# Antibody substitutions against a KEOPS complex Pcc1-like subunit

The target is the KEOPS complex Pcc1-like subunit from Candidatus Verstraetearchaeota: MIIMEFPIKSKLIINIDDPILADNIYRILIPEVKTTKSSKISIVKNNDNNVILYIEAKTIPGLRAILNSYLRWINSCLDVFSLKEKCLQNK

The starting antibody Fv, with heavy (HC) and light (LC) chains each numbered sequentially, is: VH: QVQLQQWGAGLLKPSETLSLTCAVYGGSGIYTIDSWIRQPPGKGLEWIGEIFNGRLIEYNPSLKSRVTISVDTSKNQFSLKLSSVTAADTAVYYCARTDSDDDGRRDTNWGQGTLVTVSS VL: DVVMTQSPLSLPVTPGEPASISCRSSQSLLDNAGNNKLDWYLQKPGQSPQLLIYLASNRASGVPDRFSGSGSGTDFTLKISRVEAEDVGVYYCMQDLFYPSTFGQGTKVEIK

Backbone model:
């Protein structure tokens, strides 16, 4: 049995006022969480529409890369939603 | 220009302890991984364990009960001990160093290998 | 443990021709930062392994540009655009995402 030691721990709180959008983002992200040699991620959503990422990493550059990857992914989800809204407005 | 030199006894009797040492010359990465890997004659490669940044040590679960990896940072050396050897532990043992920087560039260099034979 | 499966296990080649080696993992090798933790090594006859490709597609220092890696997730490929005599040996893929790190069985490349 291997027990991982991660010296760097962080918590990212993303408040999304739209509860449907918050739930959609949460459901898209949850299947990707995993523990690897270099990091551990867990994701929760609370009653205030906060999507909370707990990120543990071996190095600060590793943490930065993970944060950037997840923020890019979340931004892509938001762009898809925004495009769908624009199409409905122009019907 | 990273070079690794390894040494240790190459002939053991069953139940003895394998002991190897590896010295690293010229390493310059911000983050380092020092590893031990073995290769039985004519067979593939098996990862034994590693040290991240001279501090965080992990072992292959298949060997964990018998293996110890240690580091001497003052000499830039790391070592492998494998207790209670049998003929199944006969292999070429390699040390390896991976150096990485903030730009994501990586370089991995291996020692010359040490054939360890456990007599039957 | 993550199982790494290489194909073919033996690859006779003619110098000057292309070669391709497949590596498949039993689990996705995509890490939490979006990198594929898959390396390729060459072990020339009588030598220690040497790193060719890291993170699936990056050539290690000093590796000729005839070597290229591709793939993502569970399926990866090493390509040699024009095989040279010095390229003979056993090629291994290795996953470096989960403990323990694991290697493929090896692909022996030989000149016909």
């Amino acid at each position: 049995m291997i027990i991982m030691e991660f010296p760097i721990k962080s918590k990212l709180i993303i408040n999304i006022d739209d509860p449907i959008l918050a739930d959609n983002i949460y459901r898209i992200l949850i299947p990707e969480v995993k523990t690897t040699k270099s990091s551990k991620i867990s994701i929760v959503k609370n009653n205030d529409n906060n999507v909370i990422l707990y990120i543990e990493a071996k190095t600060i550059p590793g943490l930065r890369a993970i944060l950037n990857s997840y923020l890019r992914w979340i931004n892509s989800c938001l762009d898809v939603f925004s495009l769908k809204e624009k199409c409905l407005q122009n019907k | 220009q990273v070079q690794l030199q390894q040494w240790g006894a190459g002939l053991l009797k069953p139940s003895e302890t394998l002991s190897l040492t590896c010295a690293v010359y010229g390493g310059s990465g911000i983050y380092t991984i020092d590893s031990w890997i073995r290769q039985p004659p004519g067979k593939g490669l098996e990862w034994i364990g590693e040290i991240f940044n001279g501090r965080l040590i992990e072992y292959n679960p298949s060997l964990k009960s018998r293996v110890t990896i240690s580091v001497d940072t003052s000499k830039n050396q790391f070592s492998l001990k494998l207790s209670s050897v049998t003929a199944a532990d006969t292999a070429v043992y390699y040390c390896a160093r991976t150096d990485s920087d903030d730009d994501g560039r990586r370089d991995t260099n291996w020692g010359q290998g040490t054939l360890v034979t456990v007599s039957s | 443990d993550v199982v790494m499966t290489q194909s073919p296990l033996s690859l006779p080649v003619t110098p000057g021709e292309p070669a391709s080696i497949s590596c498949r993992s039993s689990q996705s090798l995509l890490d939490n930062a979006g990198n594929n933790k898959l390396d390729w090594y060459l072990q020339k006859p009588g030598q220690s392994p040497q790193l060719l490709i890291y993170l699936a597609s990056n050539r290690a220092s000093g590796v000729p540009d005839r070597f290229s890696g591709s793939g993502s997730g569970t399926d990866f490929t090493l390509k040699i655009s024009r095989v040279e005599a010095e390229d003979v040996g056993v090629y291994y893929c290795m996953q470096d995402l989960f403990y323990p790190s694991t290697f493929g069985q090896g692909t022996k490349v030989e000149i016909k």

Nothing here was measured in an experiment; all structures and binding effects are computed predictions.

## LC Asn32 to Tyr

What happens when LC Asn32, in CDR-L1, becomes Tyr? Predicted affinity increases, and this design becomes the parent for the next trial. Asn hydrogen-bonded to target Ser39 and the Lys34 backbone while touching Ile41 and Ile66. Tyr keeps both isoleucines, adds Ala65, Tyr70 and Trp73, and hydrogen-bonds to Ser69, Tyr70 and the Glu32 backbone. The ring probably fills this largely hydrophobic patch better, although LC Ala33 loses its contact with target Ala65.

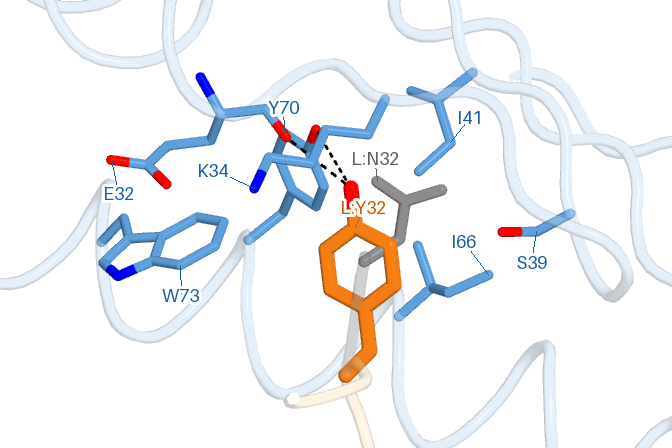
LC Asn32 to Tyr, with the old side chain in gray, the new in orange, and target residues including Ile41, Ile66, Tyr70 and Trp73 in blue. The close-ups each come from a single predicted structure, whose polar contacts are dashed; the text follows the consensus of the predictions, so the two can differ.

## HC Phe52 to Ile

Can Ile stand in for HC Phe52 in CDR-H2? The variant scores far below the parent. Phe lay against target Lys58 and Thr59, whereas the Ile variant cannot be placed reliably. A flat ring may suit this surface better than a shorter, branched side chain.

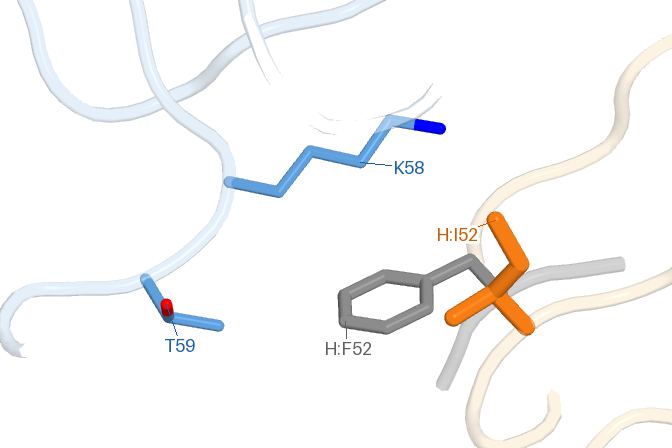
HC Phe52 to Ile, beside target Lys58 and Thr59.

## HC Glu58 to Asp and LC Asp96 to Leu

How do HC Glu58 to Asp and LC Asp96 to Leu, in CDR-H2 and CDR-L3, fare together? Predicted affinity decreases. LC Asp96 had a salt bridge with target Lys37, which Leu cannot make. The antibody takes a different pose, with LC Leu96 against target Leu88 and HC Asp58 paired with target Arg27 and Lys84. Losing the original charge pair may contribute, but neither substitution is tested alone.

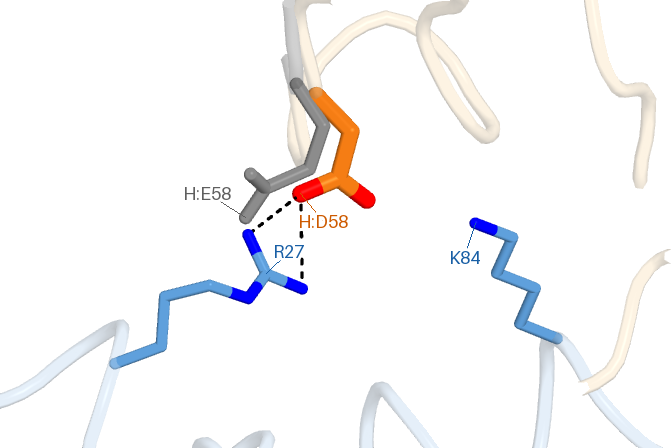
HC Glu58 to Asp near target Arg27 and Lys84, with the old binder laid onto the new pose.

## LC Phe98 to Tyr

Does changing LC Phe98 to Tyr in CDR-L3 matter? The score is essentially unchanged, and Phe stays. Both rings rest on target Thr36. Tyr also reaches Thr35, but its hydroxyl gains no hydrogen bond to the target.

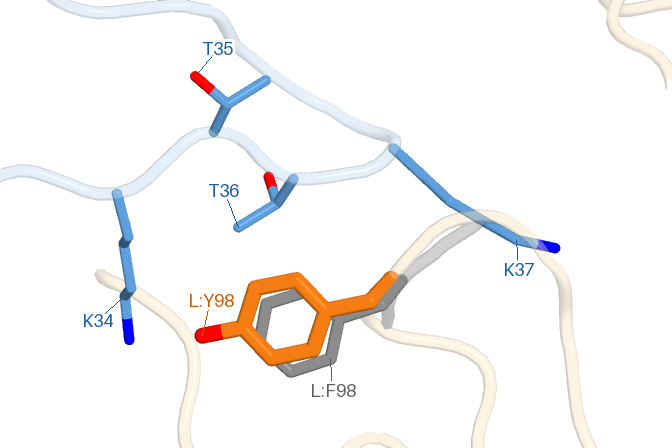
LC Phe98 to Tyr, beside target Thr35 and Thr36.

## HC Asp107 to Gly

What about HC Asp107 to Gly in CDR-H3? It scores level with the parent and is not kept. Neither residue touches the target consistently, which probably explains why removing the charge matters so little.

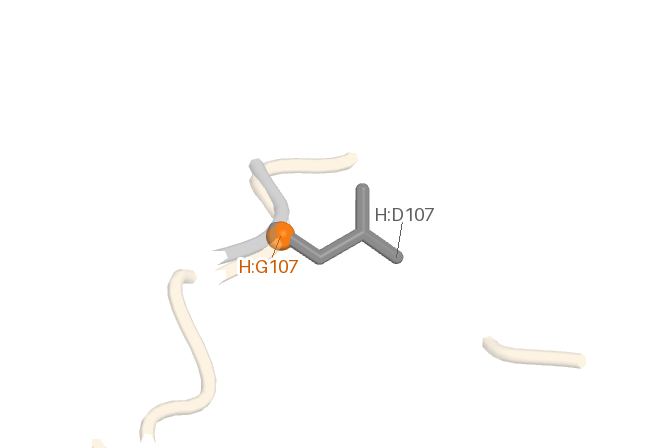
HC Asp107 to Gly, with no target residue close enough to draw.

## LC Ser101 to Asp

What does LC Ser101 to Asp do in CDR-L3? Predicted affinity holds steady, so Ser remains. A hydrogen bond to target Lys37 becomes a salt bridge, but LC Asp96 loses its own bridge to that lysine. One charge pair seems simply to replace another.

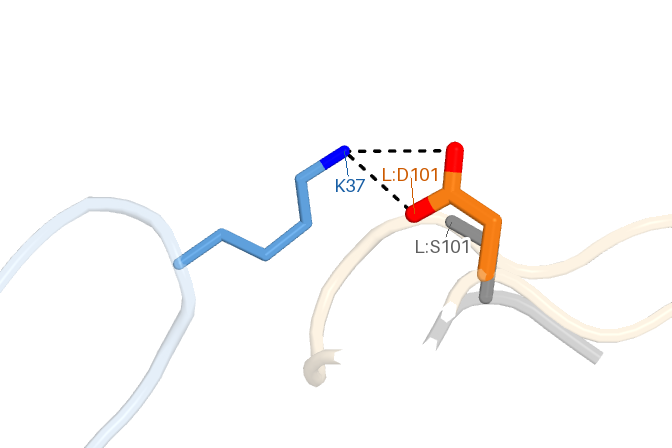
LC Ser101 to Asp, beside target Lys37.

## LC Ala33 to Arg and LC Ser101 to Arg

How does the design respond to both LC Ala33 to Arg and LC Ser101 to Arg? Predicted affinity decreases sharply. LC Ala33 only grazed target Ala65, and LC Ser101 hydrogen-bonded to Lys37; now no dependable binding arrangement emerges. Crowding or charge repulsion near the lysine could be responsible, though the two effects cannot be separated.

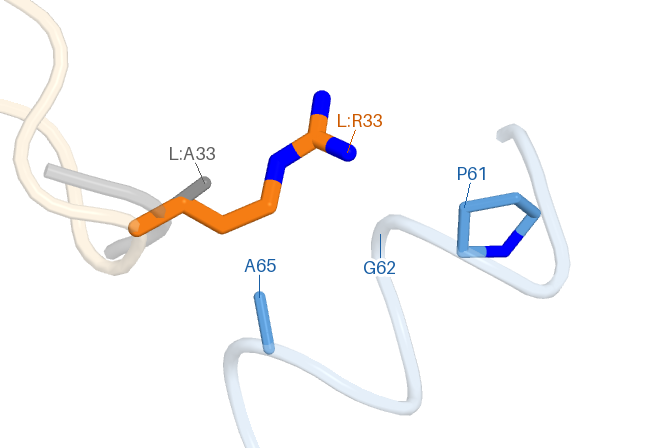
LC Ala33 to Arg near target Pro61, Gly62 and Ala65, with the variant laid onto the earlier pose.

## HC Phe52 to Trp, LC Leu97 to Tyr and LC Tyr99 to Ser

What comes of combining HC Phe52 to Trp with LC Leu97 to Tyr and LC Tyr99 to Ser in CDR-L3? The combination scores above the parent and replaces it. HC Trp52 keeps target Lys58 and trades Thr59 for Pro7. LC Tyr97 preserves the contact with target Thr36 and the backbone hydrogen bond to Lys37. LC Ser99 still touches Lys37 but gives up a hydrogen bond to Lys58.

Elsewhere, HC Leu56 gains target Glu5, and LC Tyr32 loses its hydrogen bond to Tyr70. These mixed changes do not single out a cause.

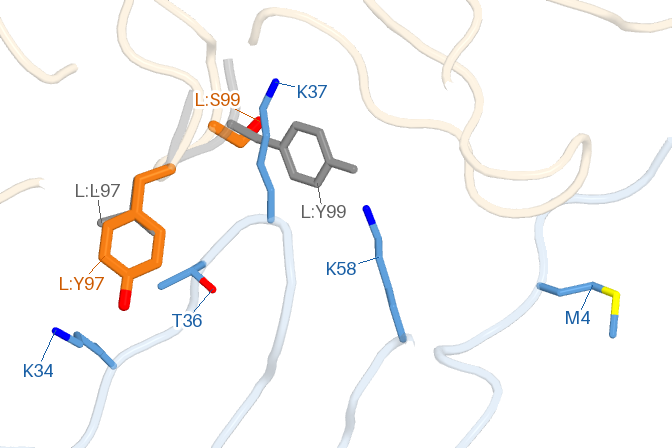
LC Leu97 to Tyr and LC Tyr99 to Ser, near target Thr36, Lys37 and Lys58.

## HC Ile57 to Val and LC Tyr32 to His

Where do HC Ile57 to Val, in CDR-H2, and LC Tyr32 to His lead? Predicted affinity increases, and both are carried forward. HC Ile57 hardly reached target Ile3, whereas Val forms a backbone-to-backbone hydrogen bond with it and nestles against Ile2 and Met4. HC Ile51 and Leu56 also gain contacts along this N-terminal stretch.

LC His32 holds target Ala65, Ile66, Ser69 and Tyr70 but loses Glu32, Lys34, Ile41 and Trp73. The closer fit of CDR-H2 may outweigh that loss.

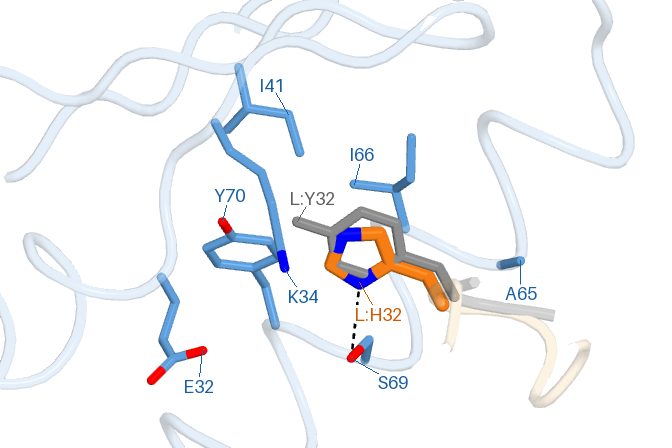
LC Tyr32 to His, among target residues including Ala65, Ile66, Ser69 and Tyr70.

## HC Leu56 to Thr, HC Val57 to Leu and HC Asp102 to Glu

What follows from HC Leu56 to Thr and HC Val57 to Leu, along with HC Asp102 to Glu in CDR-H3? This design scores below the parent. HC Leu56 spanned target Ile3, Met4, Glu5, Phe6 and Lys58, while Thr retains only Glu5. HC Leu57 loses the backbone bond to Ile3, and HC Glu102 loses a faint contact with Pro61. A looser hold on the target's N-terminus is the likeliest explanation.

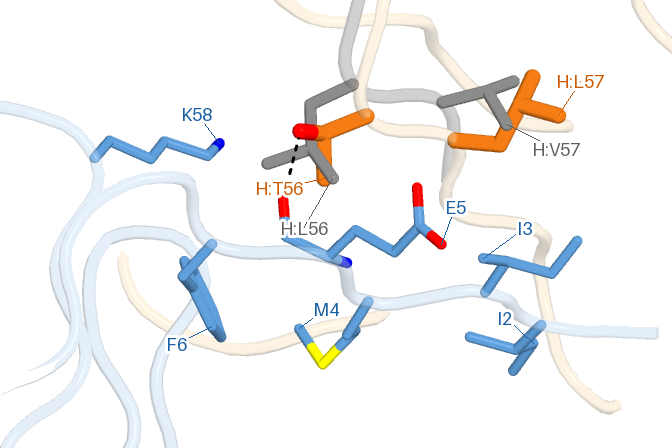
HC Leu56 to Thr and HC Val57 to Leu, along target Ile2 through Phe6 and Lys58.

## HC Leu56 to Gly, HC Glu58 to Asn and LC Ser101 to Thr

How does the set of HC Leu56 to Gly, HC Glu58 to Asn and LC Ser101 to Thr compare? It falls far below the parent in score. Gly has no side chain to replace the leucine's packing, and HC Arg55 loses its backbone bond to target Ile3. HC Asn58 adds hydrogen bonds to target Lys58 and the Lys37 backbone, and LC Thr101 still bonds to Lys37. These polar contacts apparently cannot compensate.

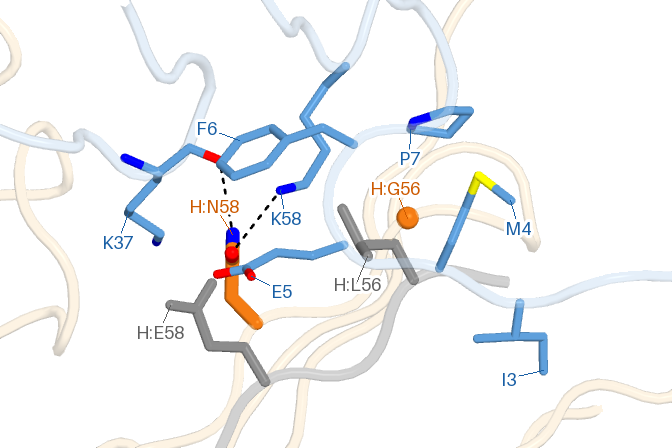
HC Leu56 to Gly and HC Glu58 to Asn, near target Met4, Glu5, Lys37 and Lys58.

## LC Phe98 to Tyr in the current parent

Does LC Phe98 to Tyr behave differently in the current parent? Predicted affinity again barely moves, and Phe is retained. Either ring lies against target Lys34 and Thr36, so the hydroxyl appears dispensable.

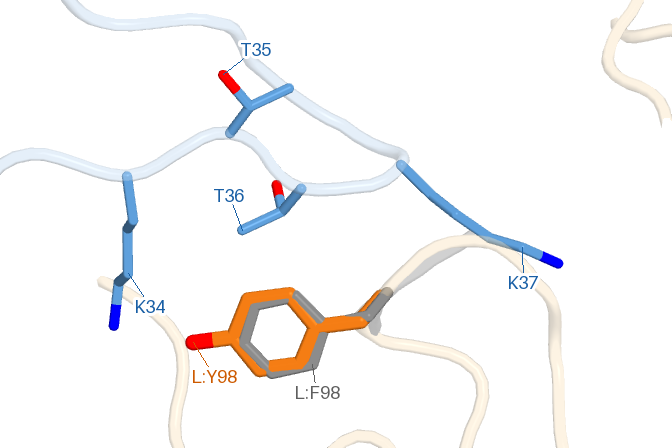
LC Phe98 to Tyr, beside target Lys34 and Thr36.

## HC Leu56 to Met, HC Val57 to Ile and LC Asp96 to Asn

What is the effect of HC Leu56 to Met, HC Val57 to Ile and LC Asp96 to Asn? Together they decrease predicted affinity. HC Met56 keeps only target Phe6 and Lys58. HC Ile57 retains the backbone bond to Ile3 but loses Ile2 and Met4, and neutral LC Asn96 forfeits the salt bridge to Lys37. Any of these losses could contribute.

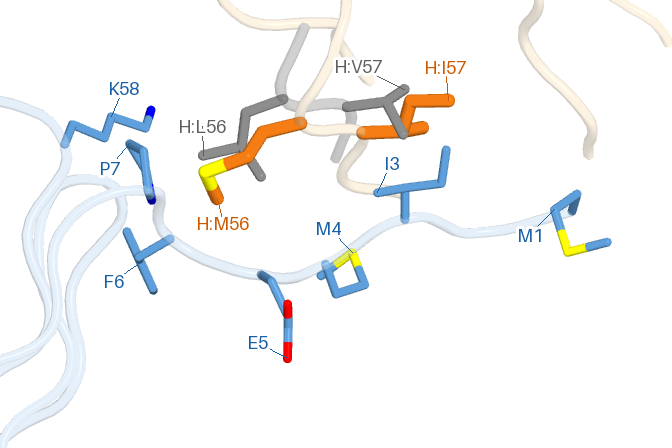
HC Leu56 to Met and HC Val57 to Ile, near target Ile3, Met4, Phe6 and Lys58.

## LC His32 to Gln

Can Gln take the place of LC His32? The result scores below the parent. Gln hydrogen-bonds to target Ser69 and Tyr70 but leaves Ala65 and Ile66. The pose shifts, and CDR-H2 loses some N-terminal contacts. A ring seems to seat this position better than a flexible amide.

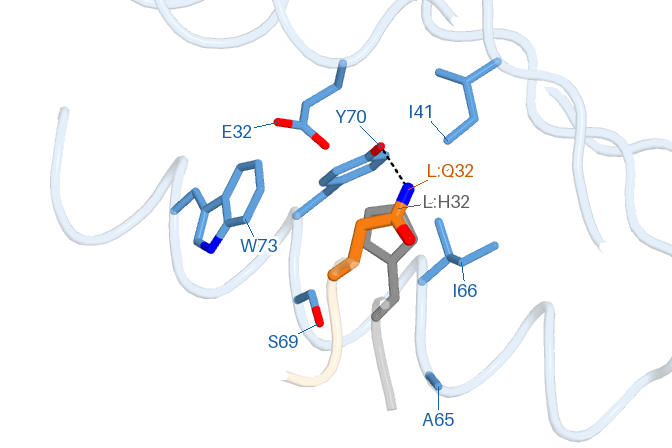
LC His32 to Gln, near target Ala65, Ile66, Ser69 and Tyr70.

## HC Leu56 to Gln

What does HC Leu56 to Gln do by itself? It brings a large decrease in predicted affinity. Gln touches target Pro7 and Lys58 but abandons the stretch from Ile3 to Phe6, and a new salt bridge from HC Glu58 to target Lys58 does not make up for it. This lone substitution is the clearest evidence that leucine's hydrophobic fit matters.

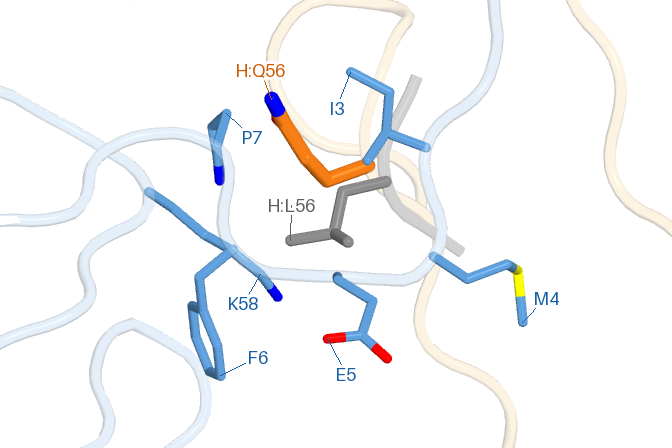
HC Leu56 to Gln, beside target Ile3 through Pro7 and Lys58.

## LC His32 to Lys

How does LC His32 to Lys fare? The score drops far below the parent's. His sat against target Ala65, Ile66, Ser69 and Tyr70, but with Lys the complex has no trustworthy pose. Burying a positive charge in this patch is probably costly.

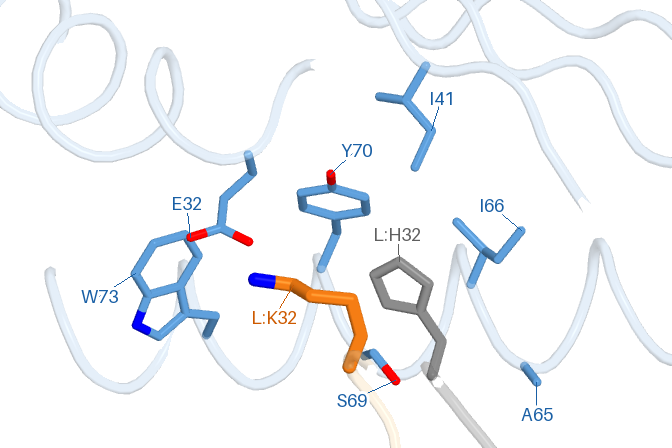
LC His32 to Lys, near target Ile41, Ile66, Tyr70 and Trp73.

## HC Ile33 to Thr, HC Glu58 to Gln and LC His32 to Tyr

What results from HC Ile33 to Thr in CDR-H1, HC Glu58 to Gln and LC His32 to Tyr? Predicted affinity increases, and all three are kept. LC Tyr32 recovers target Lys34, Ile41, Trp73 and the hydrogen bond to the Glu32 backbone. HC Gln58 lies along target Lys37 and bonds to its backbone, where Glu merely brushed it. HC position 33 makes no lasting contact either way, while HC Asp102 settles against target Pro61. Tyr and Gln are plausible contributors, though neither is isolated here.

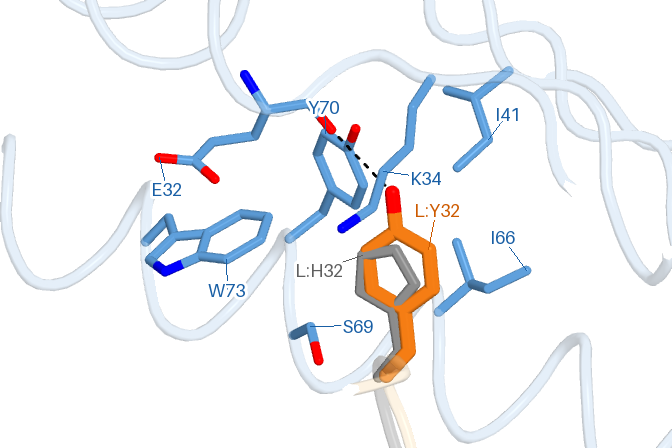
LC His32 to Tyr, among target residues including Glu32, Lys34, Ile41 and Trp73.

## The overall design and the target's preferences

That last design is the best overall and scores far above the start, with a confidently predicted interface: VH: QVQLQQWGAGLLKPSETLSLTCAVYGGSGIYTTDSWIRQPPGKGLEWIGEIWNGRLVQYNPSLKSRVTISVDTSKNQFSLKLSSVTAADTAVYYCARTDSDDDGRRDTNWGQGTLVTVSS VL: DVVMTQSPLSLPVTPGEPASISCRSSQSLLDYAGNNKLDWYLQKPGQSPQLLIYLASNRASGVPDRFSGSGSGTDFTLKISRVEAEDVGVYYCMQDYFSPSTFGQGTKVEIK

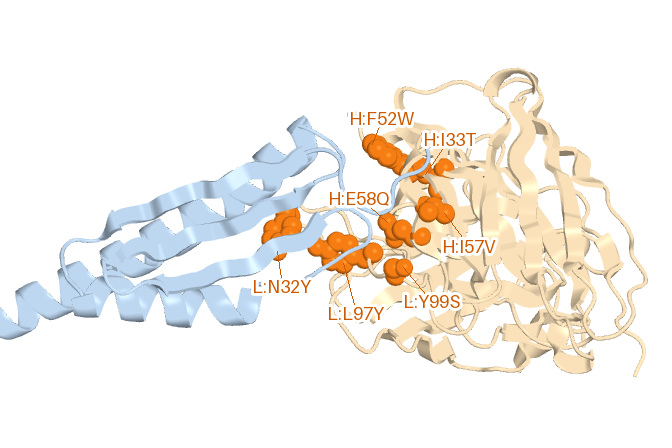
The final complex, with the target in pale blue, the binder in pale orange, and side chains that differ from the start as orange spheres.

What does this target want from a binder? The predictions favor a ring at LC position 32, with Tyr covering the most of the patch around target Ile41, Ile66, Tyr70 and Trp73. They favor HC Leu56 and Val57 along the target's N-terminus, with backbone hydrogen bonds to Ile3, and an aromatic at HC position 52 against target Lys58. Around target Lys37, they favor acidic partners in HC Glu50 and LC Asp96, supported by LC Ser101, HC Gln58 and the backbone of LC Tyr97.

They disfavor Gln or Lys at LC position 32, Ile at HC position 52, and Gln at HC position 56. On the weaker evidence of combined substitutions, they also disfavor other replacements of HC Leu56, neutralizing LC Asp96, and placing Arg at LC positions 33 and 101 together.